Scientist: The target is the HalOD1 output domain-containing protein from Halobacteria, possibly just one domain of it. Here is the sequence.
Target: MSETASDAVRTDYHGTRPSEAVVLAVADARDTDPLDLEPLNNVIDPDALDRLFQSAGEESTVGELSFTMEGCEVVVHGDGDIVVTPPVTADEGGGPVAVRED
The binder is a nanobody, numbered sequentially along the chain.
Starting binder: QVQLVESGGGLVQAGGSLRLACIASGRLSSNLVVAWFRQAPGKEREFVAAIEWEFEIYYYGESVKGRFTISRDNAKNTVYLQMNRLKPEDTAVYFCAASQDNNIDVGYEGEYDFWGQGTQVTVSS

Predicted starting complex, target first:
Amino acid sequence: MSETASDAVRTDYHGTRPSEAVVLAVADARDTDPLDLEPLNNVIDPDALDRLFQSAGEESTVGELSFTMEGCEVVVHGDGDIVVTPPVTADEGGGPVAVRED
Amino acid sequence: QVQLVESGGGLVQAGGSLRLACIASGRLSSNLVVAWFRQAPGKEREFVAAIEWEFEIYYYGESVKGRFTISRDNAKNTVYLQMNRLKPEDTAVYFCAASQDNNIDVGYEGEYDFWGQGTQVTVSS
């Protein structure tokens, strides 16, 4: 079973704000309630994200941005596409330093 | 207050790879943004890639997305630009630039207050 293409959540931000679309896509990729996610503002300024791509087009100097949220790779494209990839190798990278509680 | 030194430029055949480094010194803000711009002879300076240091947000220009990767090494105060599948049109002087304010248009060169001297990358066909 393919781990790459079938695991990624692909959506767009036409008809909504990029920030809202990102949160929903990450929740989908993690199979969880959007309300249970860390706030987007912890990883990227949602207003800045929305401004960067709200007027973006083929002449945008920024063609894409990426960051990590909830262990997922999030890629936002200037053409309107969003791709969220869950951590298919995160279990192998989980070491003793990944302690959540003291 | 921030000084930037680039290295890693050189001559490479098309399809090859190079890794540029930008070593930052001085007092580095938690809002630091480091970017790469490039300028080919007779052309305007073009945005290549940027990283918000503390938040690890990665930005790429349309012409390089999927081929170039920007990263950092916090221990060395260094930003890297890994350039893969190089093309002759990637030939340029590559400049490292920095802003201490992350509330900026990261793709616009006018937002950056600190600049390196540049490093030449030449891609032969």
How does it sit?

Colleague: Mostly through CDR2 and the framework beside it. Binder Tyr58 and Tyr60 pair backbone to backbone with a target strand, Tyr58 with Ser66 and Tyr60 with Gly63 and Glu64. Tyr59 lies against a greasy patch of Leu52, Val62 and Leu65, and Ile57 rests on Ile44. In the framework, Phe47 covers Thr61 and Val62, while Lys65 contacts Glu64 and hydrogen-bonds to His77. Everything here, structures and affinity effects alike, is calculated; no experiment stands behind it.

Scientist: Start with Ile57, the CDR2 residue on target Ile44. What does I57F do, trading a branched aliphatic chain for an aromatic ring?

Colleague: It is expected to reduce affinity, so the parent stays. Ile57 has a defined contact with Ile44, whereas Phe57 has no reliably predicted position. Perhaps the flat, larger ring suits that spot less well than a compact aliphatic chain.

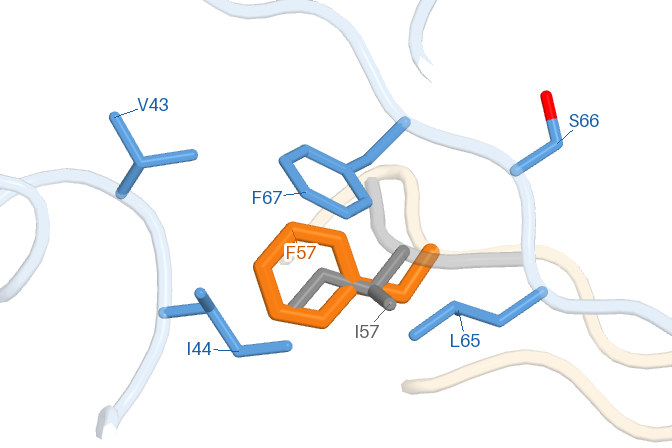
I57F, with the old side chain in gray, the new one in orange and target residues Val43, Ile44, Leu65, Ser66 and Phe67 in blue. In every panel, a dashed line is a polar contact in that particular model; the text follows the consensus of the predictions, so the two can differ.

Scientist: The next step pairs two CDR2 mutations, I57L and Y59E. One swaps similar aliphatic chains; the other puts a carboxylate where Tyr59 meets Leu52, Val62 and Leu65. What happens?

Colleague: Together they are expected to reduce affinity sharply, and the parent is kept. Neither new residue is placed with confidence, so both old contacts become uncertain. A negative charge facing a greasy patch is a likely problem, but this step alone can't divide the blame.

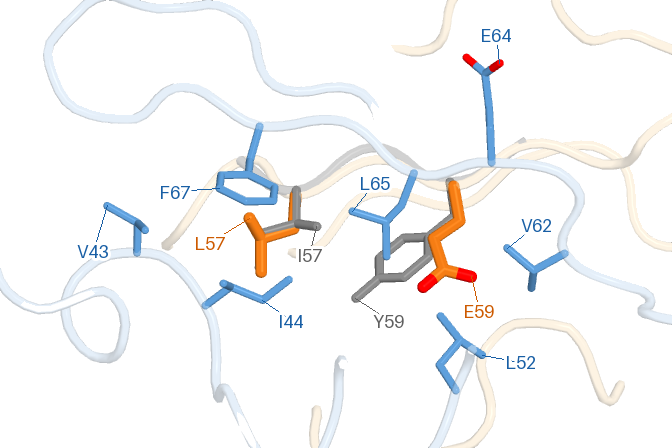
I57L and Y59E laid onto the earlier design's pose, near target residues Val43, Ile44, Leu52, Val62, Glu64, Leu65 and Phe67.

Scientist: Then Y58K with N102P. Tyr58 pairs through its backbone with target Ser66, and Asn102, in CDR3, has no steady target contact. How does the pair fare?

Colleague: A large predicted loss of affinity, and neither mutation is carried forward. The placement of both residues becomes unreliable, including the strand pairing at 58. Proline can stiffen or redirect a loop, which may matter even away from the target, but the two effects aren't separated here.

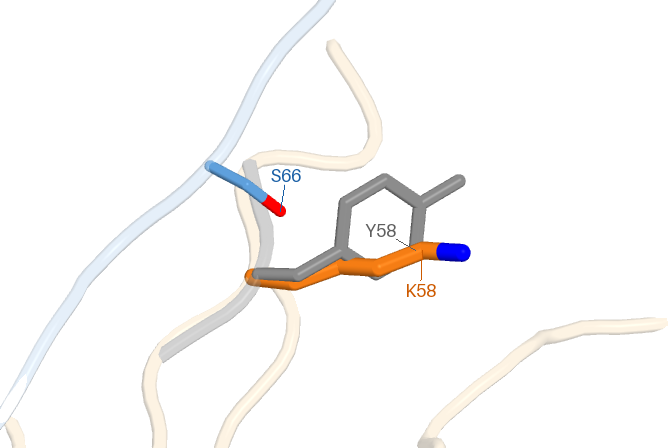
Y58K, from the step that also carries N102P, laid onto the earlier design's pose near target Ser66.

Scientist: Back to position 57 with I57S, a small polar side chain against Ile44. Does that work?

Colleague: It is expected to reduce affinity, and Ile57 remains in the parent. The contact with Ile44 is no longer confidently predicted. Serine offers little greasy surface to a greasy neighbor, which probably explains the drop.

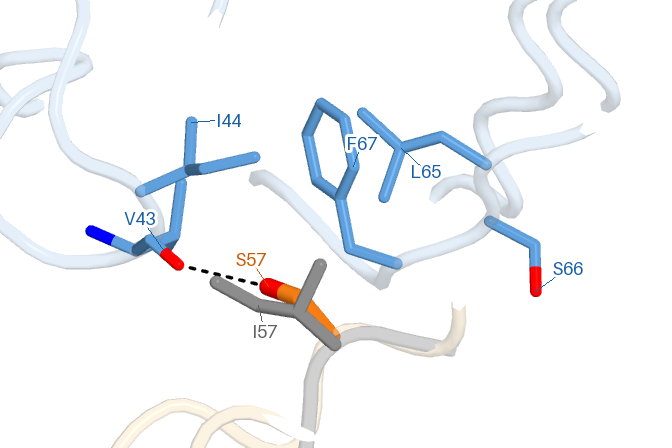
I57S beside target residues Val43, Ile44, Leu65, Ser66 and Phe67.

Scientist: Now CDR3. Gly107 comes only lightly against target Thr61 and Val62. What about G107V, which adds a greasy side chain there?

Colleague: Affinity is expected to fall, so the glycine stays. Val107 does settle on Val62, and Ile57 picks up Leu65, but framework Phe47 loses its own contact with Val62. The added bulk may be crowding Phe47, making this more an exchange than a gain.

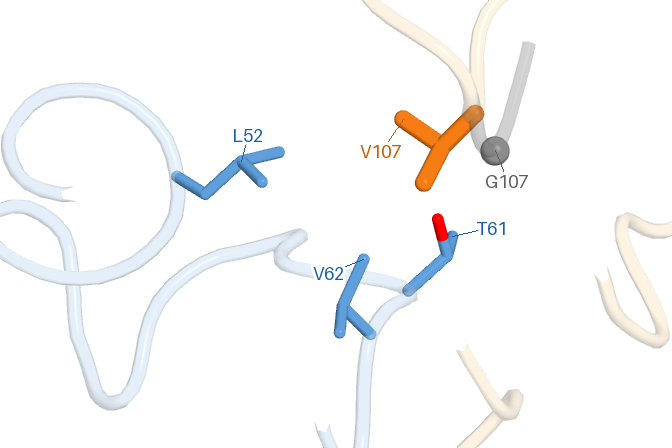
G107V beside target residues Leu52, Thr61 and Val62.

Scientist: And G107N, polar rather than greasy at the same spot?

Colleague: It is expected to reduce affinity by a wide margin; the parent is unchanged. Asn107 has no dependable predicted position against the target. As with valine, the likely difficulty is having any side chain where glycine has none.

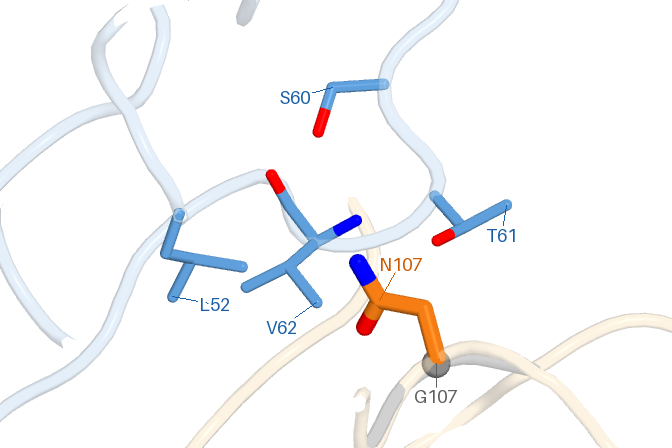
G107N laid onto the earlier design's pose, near target residues Leu52, Ser60, Thr61 and Val62.

Scientist: G107T is smaller than asparagine and part polar, part greasy. Is that a workable compromise?

Colleague: No, a severe loss of affinity is expected here too, and Gly107 is retained. Thr107 can't be placed reliably either. Greasy, polar and mixed side chains all do worse than glycine, which fits a tight spot.

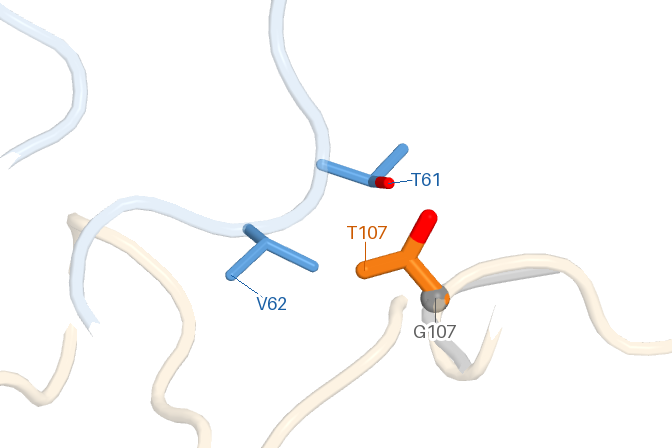
G107T laid onto the earlier design's pose, near target residues Thr61 and Val62.

Scientist: At position 59, Y59I keeps the residue greasy but removes the aromatic ring over Leu52, Val62 and Leu65. Is grease enough?

Colleague: Apparently not: the mutation is expected to reduce affinity, and Tyr59 stays. Ile59 still meets Val62 and Leu65 but gives up Leu52, and Phe47 loses Val62. Phe55 gains Asn42 and Val43, and Ile57 gains Leu65, without making up the difference. The shorter side chain probably covers less of the patch.

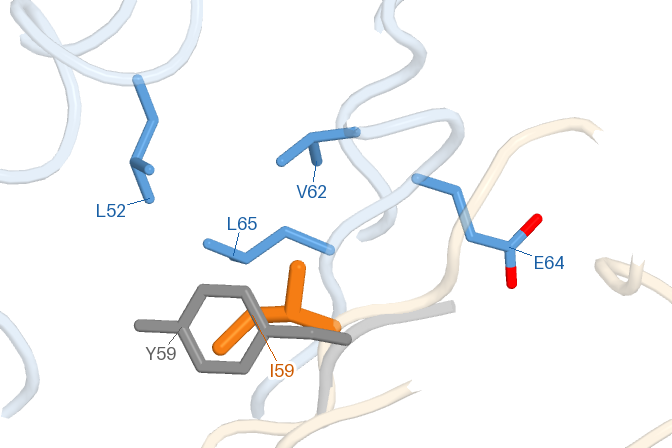
Y59I beside target residues Leu52, Val62, Glu64 and Leu65.

Scientist: Phe55, also in CDR2, only grazes target Asn42 and Val43. What does F55N do, replacing a large greasy ring with a small polar amide?

Colleague: It is expected to enhance affinity, so Asn55 enters the parent. The contacts don't show why, since Asn55 merely touches Val43 and no longer reaches Asn42. One possibility is that a loosely held, exposed ring was contributing little, so a polar residue costs nothing there.

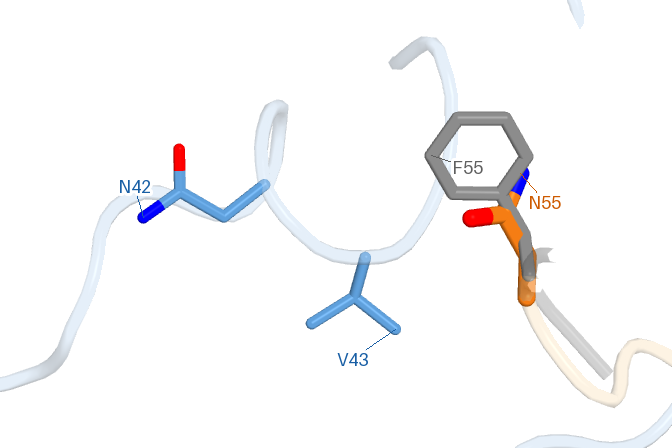
F55N beside target residues Asn42 and Val43.

Scientist: With Asn55 in place, consider Y58R. It puts a long, positively charged side chain where Tyr58 pairs through its backbone with Ser66. Better or worse?

Colleague: Worse: it is expected to reduce affinity, and Tyr58 stays in the parent. The backbone pairing with Ser66 survives, because it doesn't depend on the side chain. Lys65 loses its contact with Gly63, a modest change that may be part of the cost.

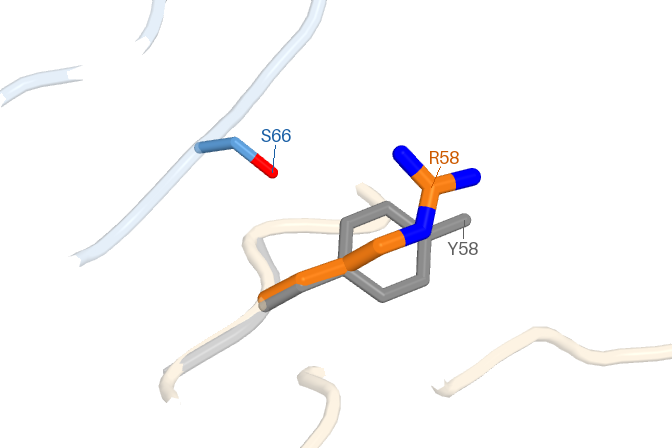
Y58R beside target Ser66.

Scientist: What if the charge is negative, with Y58D?

Colleague: That is expected to reduce affinity greatly, and it is dropped. Asp58 has no trustworthy predicted position, so even the pairing with Ser66 is in doubt. Aspartate is both shorter than tyrosine and negatively charged, and either property could be at fault.

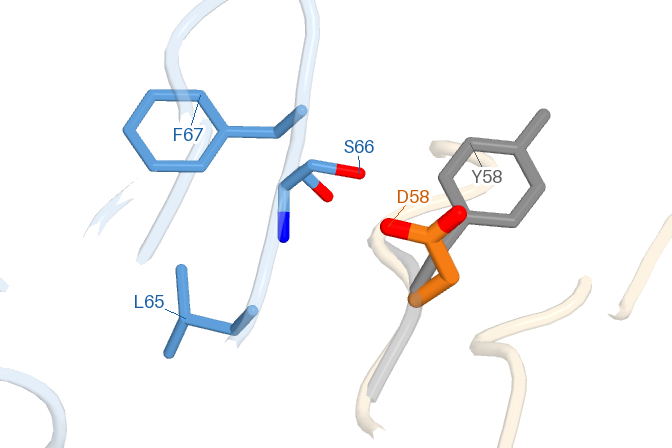
Y58D laid onto the earlier design's pose, near target residues Leu65, Ser66 and Phe67.

Scientist: Y58K appeared earlier alongside N102P. How does it do alone, on the parent with Asn55?

Colleague: It is still expected to reduce affinity, though less drastically than the earlier pair, and it isn't kept. Lys58 holds the backbone pairing with Ser66, and Ile57 even gains Leu65, so the contacts don't explain the drop. Proline 102 may have added to the earlier damage, but the parents differ, so that remains a guess.

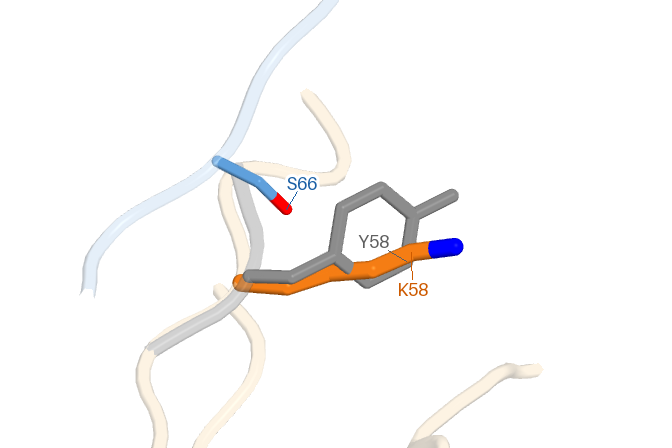
Y58K beside target Ser66.

Scientist: Next, Y58R returns, this time with Y59F. The second mutation only removes the hydroxyl from the ring over Leu52, Val62 and Leu65. What does the pair do?

Colleague: The pair is expected to enhance affinity, and both mutations join the parent. Arg58 keeps the backbone pairing, and Phe59 covers the same three residues as Tyr59. Asn55 now contacts Val43 firmly, its side chain hydrogen-bonding to that residue's backbone. Since Y58R alone does worse on this same parent, the gain depends on having Phe59 too. Losing a hydroxyl beside a greasy patch may help, but Y59F isn't tested alone.

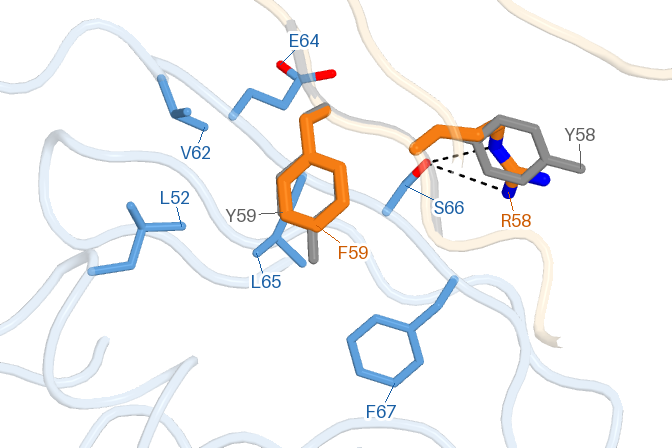
Y58R and Y59F beside target residues Leu52, Val62, Glu64, Leu65, Ser66 and Phe67.

Scientist: So the parent now has Asn55, Arg58 and Phe59. In CDR3, Asn103 has no steady target contact. Does N103D, which adds a negative charge, matter?

Colleague: Hardly; affinity is expected to stay about the same, and the parent keeps Asn103. Asp103 comes lightly against target Arg51. Opposite charges could attract, but so slight a contact probably contributes little.

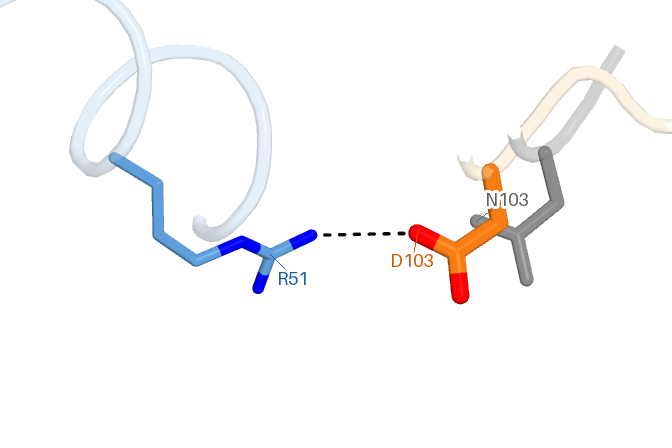
N103D beside target Arg51.

Scientist: Is the arginine at 58 replaceable? R58S swaps it for a small, uncharged polar residue.

Colleague: It is expected to reduce affinity severely, so Arg58 stays. Ser58 keeps the backbone pairing and even adds a side-chain hydrogen bond to Ser66, yet Asn55 loses its packing against Val43. The small side chain may support the neighboring contacts less well than arginine does.

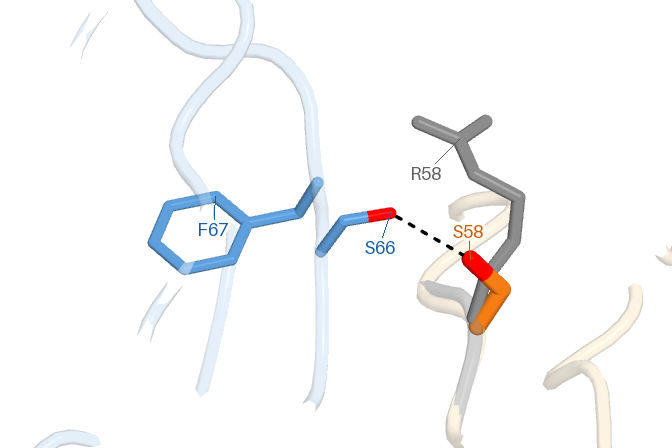
R58S beside target residues Ser66 and Phe67.

Scientist: Then test Asn55 itself. N55T keeps a small, partly polar residue but removes the amide that bonds to the Val43 backbone. What follows?

Colleague: Affinity is expected to drop steeply, and Asn55 is retained. Thr55 only skims Val43, without the hydrogen bond or the firm packing. The loss of that amide is the likeliest reason.

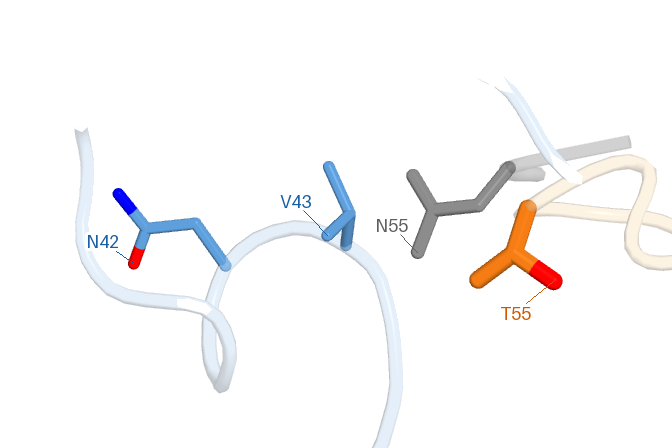
N55T beside target residues Asn42 and Val43.

Scientist: I57L comes back, now with N103D. In this parent, Ile57 lies against both Ile44 and Phe67. Does the leucine hold up?

Colleague: It does: the pair is expected to leave affinity essentially unchanged, so the parent stands. Leu57 keeps both contacts, and Arg58 gains one with Ser66, while Asp103 touches nothing steadily. Leucine and isoleucine are similar in size and greasiness, which fits. It also shifts suspicion for the earlier I57L and Y59E loss toward Y59E, though the parents differ.

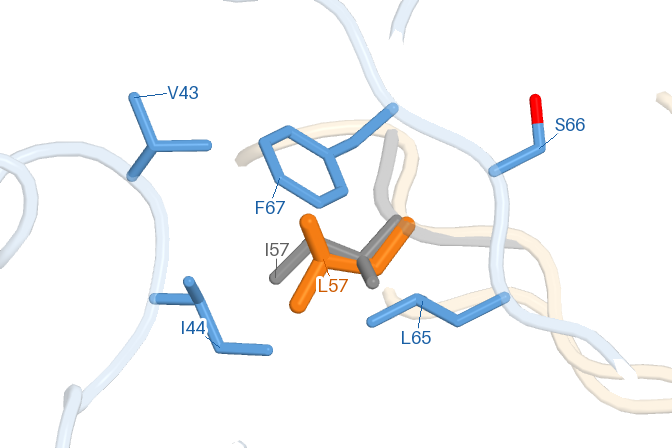
I57L, from the step that also carries N103D, beside target residues Val43, Ile44, Leu65, Ser66 and Phe67.

Scientist: One more double: R58T with F59N. It replaces the charged residue near Ser66 and the aromatic ring over the greasy patch with smaller polar residues. What is the result?

Colleague: A drastic predicted loss of affinity, and neither is adopted. Neither residue has a credible predicted position, leaving both the Ser66 pairing and the greasy contacts in doubt. Asparagine is a poor match for a greasy patch, but the two contributions can't be separated.

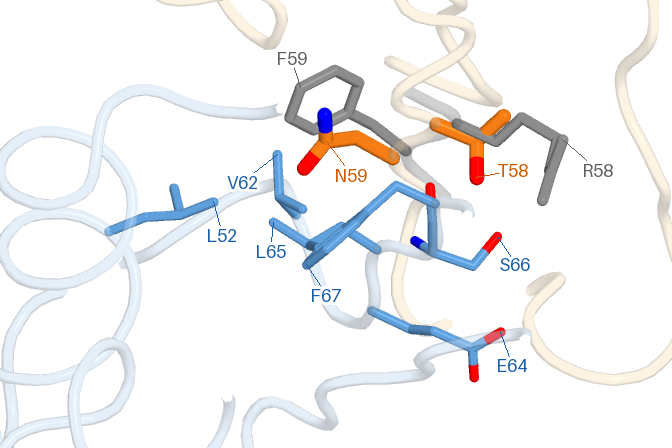
R58T and F59N laid onto the earlier design's pose, near target residues Leu52, Val62, Glu64, Leu65, Ser66 and Phe67.

Scientist: Which design comes out on top, then?

Colleague: The parent carrying F55N, Y58R and Y59F, with predicted affinity far better than the start. Its modelled interface earns only moderate confidence.
Final binder: QVQLVESGGGLVQAGGSLRLACIASGRLSSNLVVAWFRQAPGKEREFVAAIEWENEIRFYGESVKGRFTISRDNAKNTVYLQMNRLKPEDTAVYFCAASQDNNIDVGYEGEYDFWGQGTQVTVSS

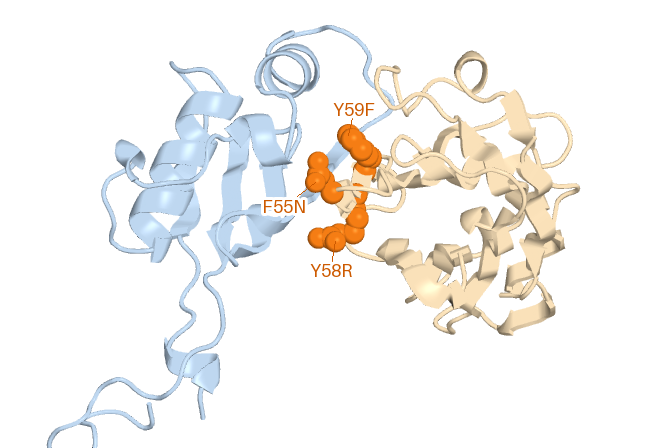
The whole final complex, with the target in pale blue, the binder in pale orange and the side chains that differ from the start as orange spheres.

Scientist: So what does this target want from a binder?

Colleague: The predictions favor a CDR2 that lies along the target strand and fills the greasy patches beside it. Position 59 wants a broad aromatic: phenylalanine or tyrosine covers Leu52, Val62 and Leu65, while isoleucine covers less. Glutamate and asparagine appear only in losing pairs, so the case against them is strong but not isolated. Position 57 wants a mid-sized aliphatic chain against Ile44 and Phe67. Isoleucine serves, leucine looks equivalent in the later parent, and phenylalanine and serine do worse.

Scientist: And the polar positions?

Colleague: At 55, asparagine is favored for its side-chain bond to the Val43 backbone; threonine loses that. At 58, the backbone pairing with Ser66 isn't enough by itself. Arginine works alongside Phe59 but not beside Tyr59, lysine also falls short beside Tyr59, and aspartate and serine are much worse. Position 107 is best left as glycine, which in the final model makes a backbone hydrogen bond to Thr61; every side chain tried there hurts. Phe47, Tyr60 and Lys65 also hold the interface, over Thr61 and Val62 and along Gly63 and Glu64. They are never varied, so keeping them is sensible rather than proven. Asn103 seems free to change to aspartate, with little to gain.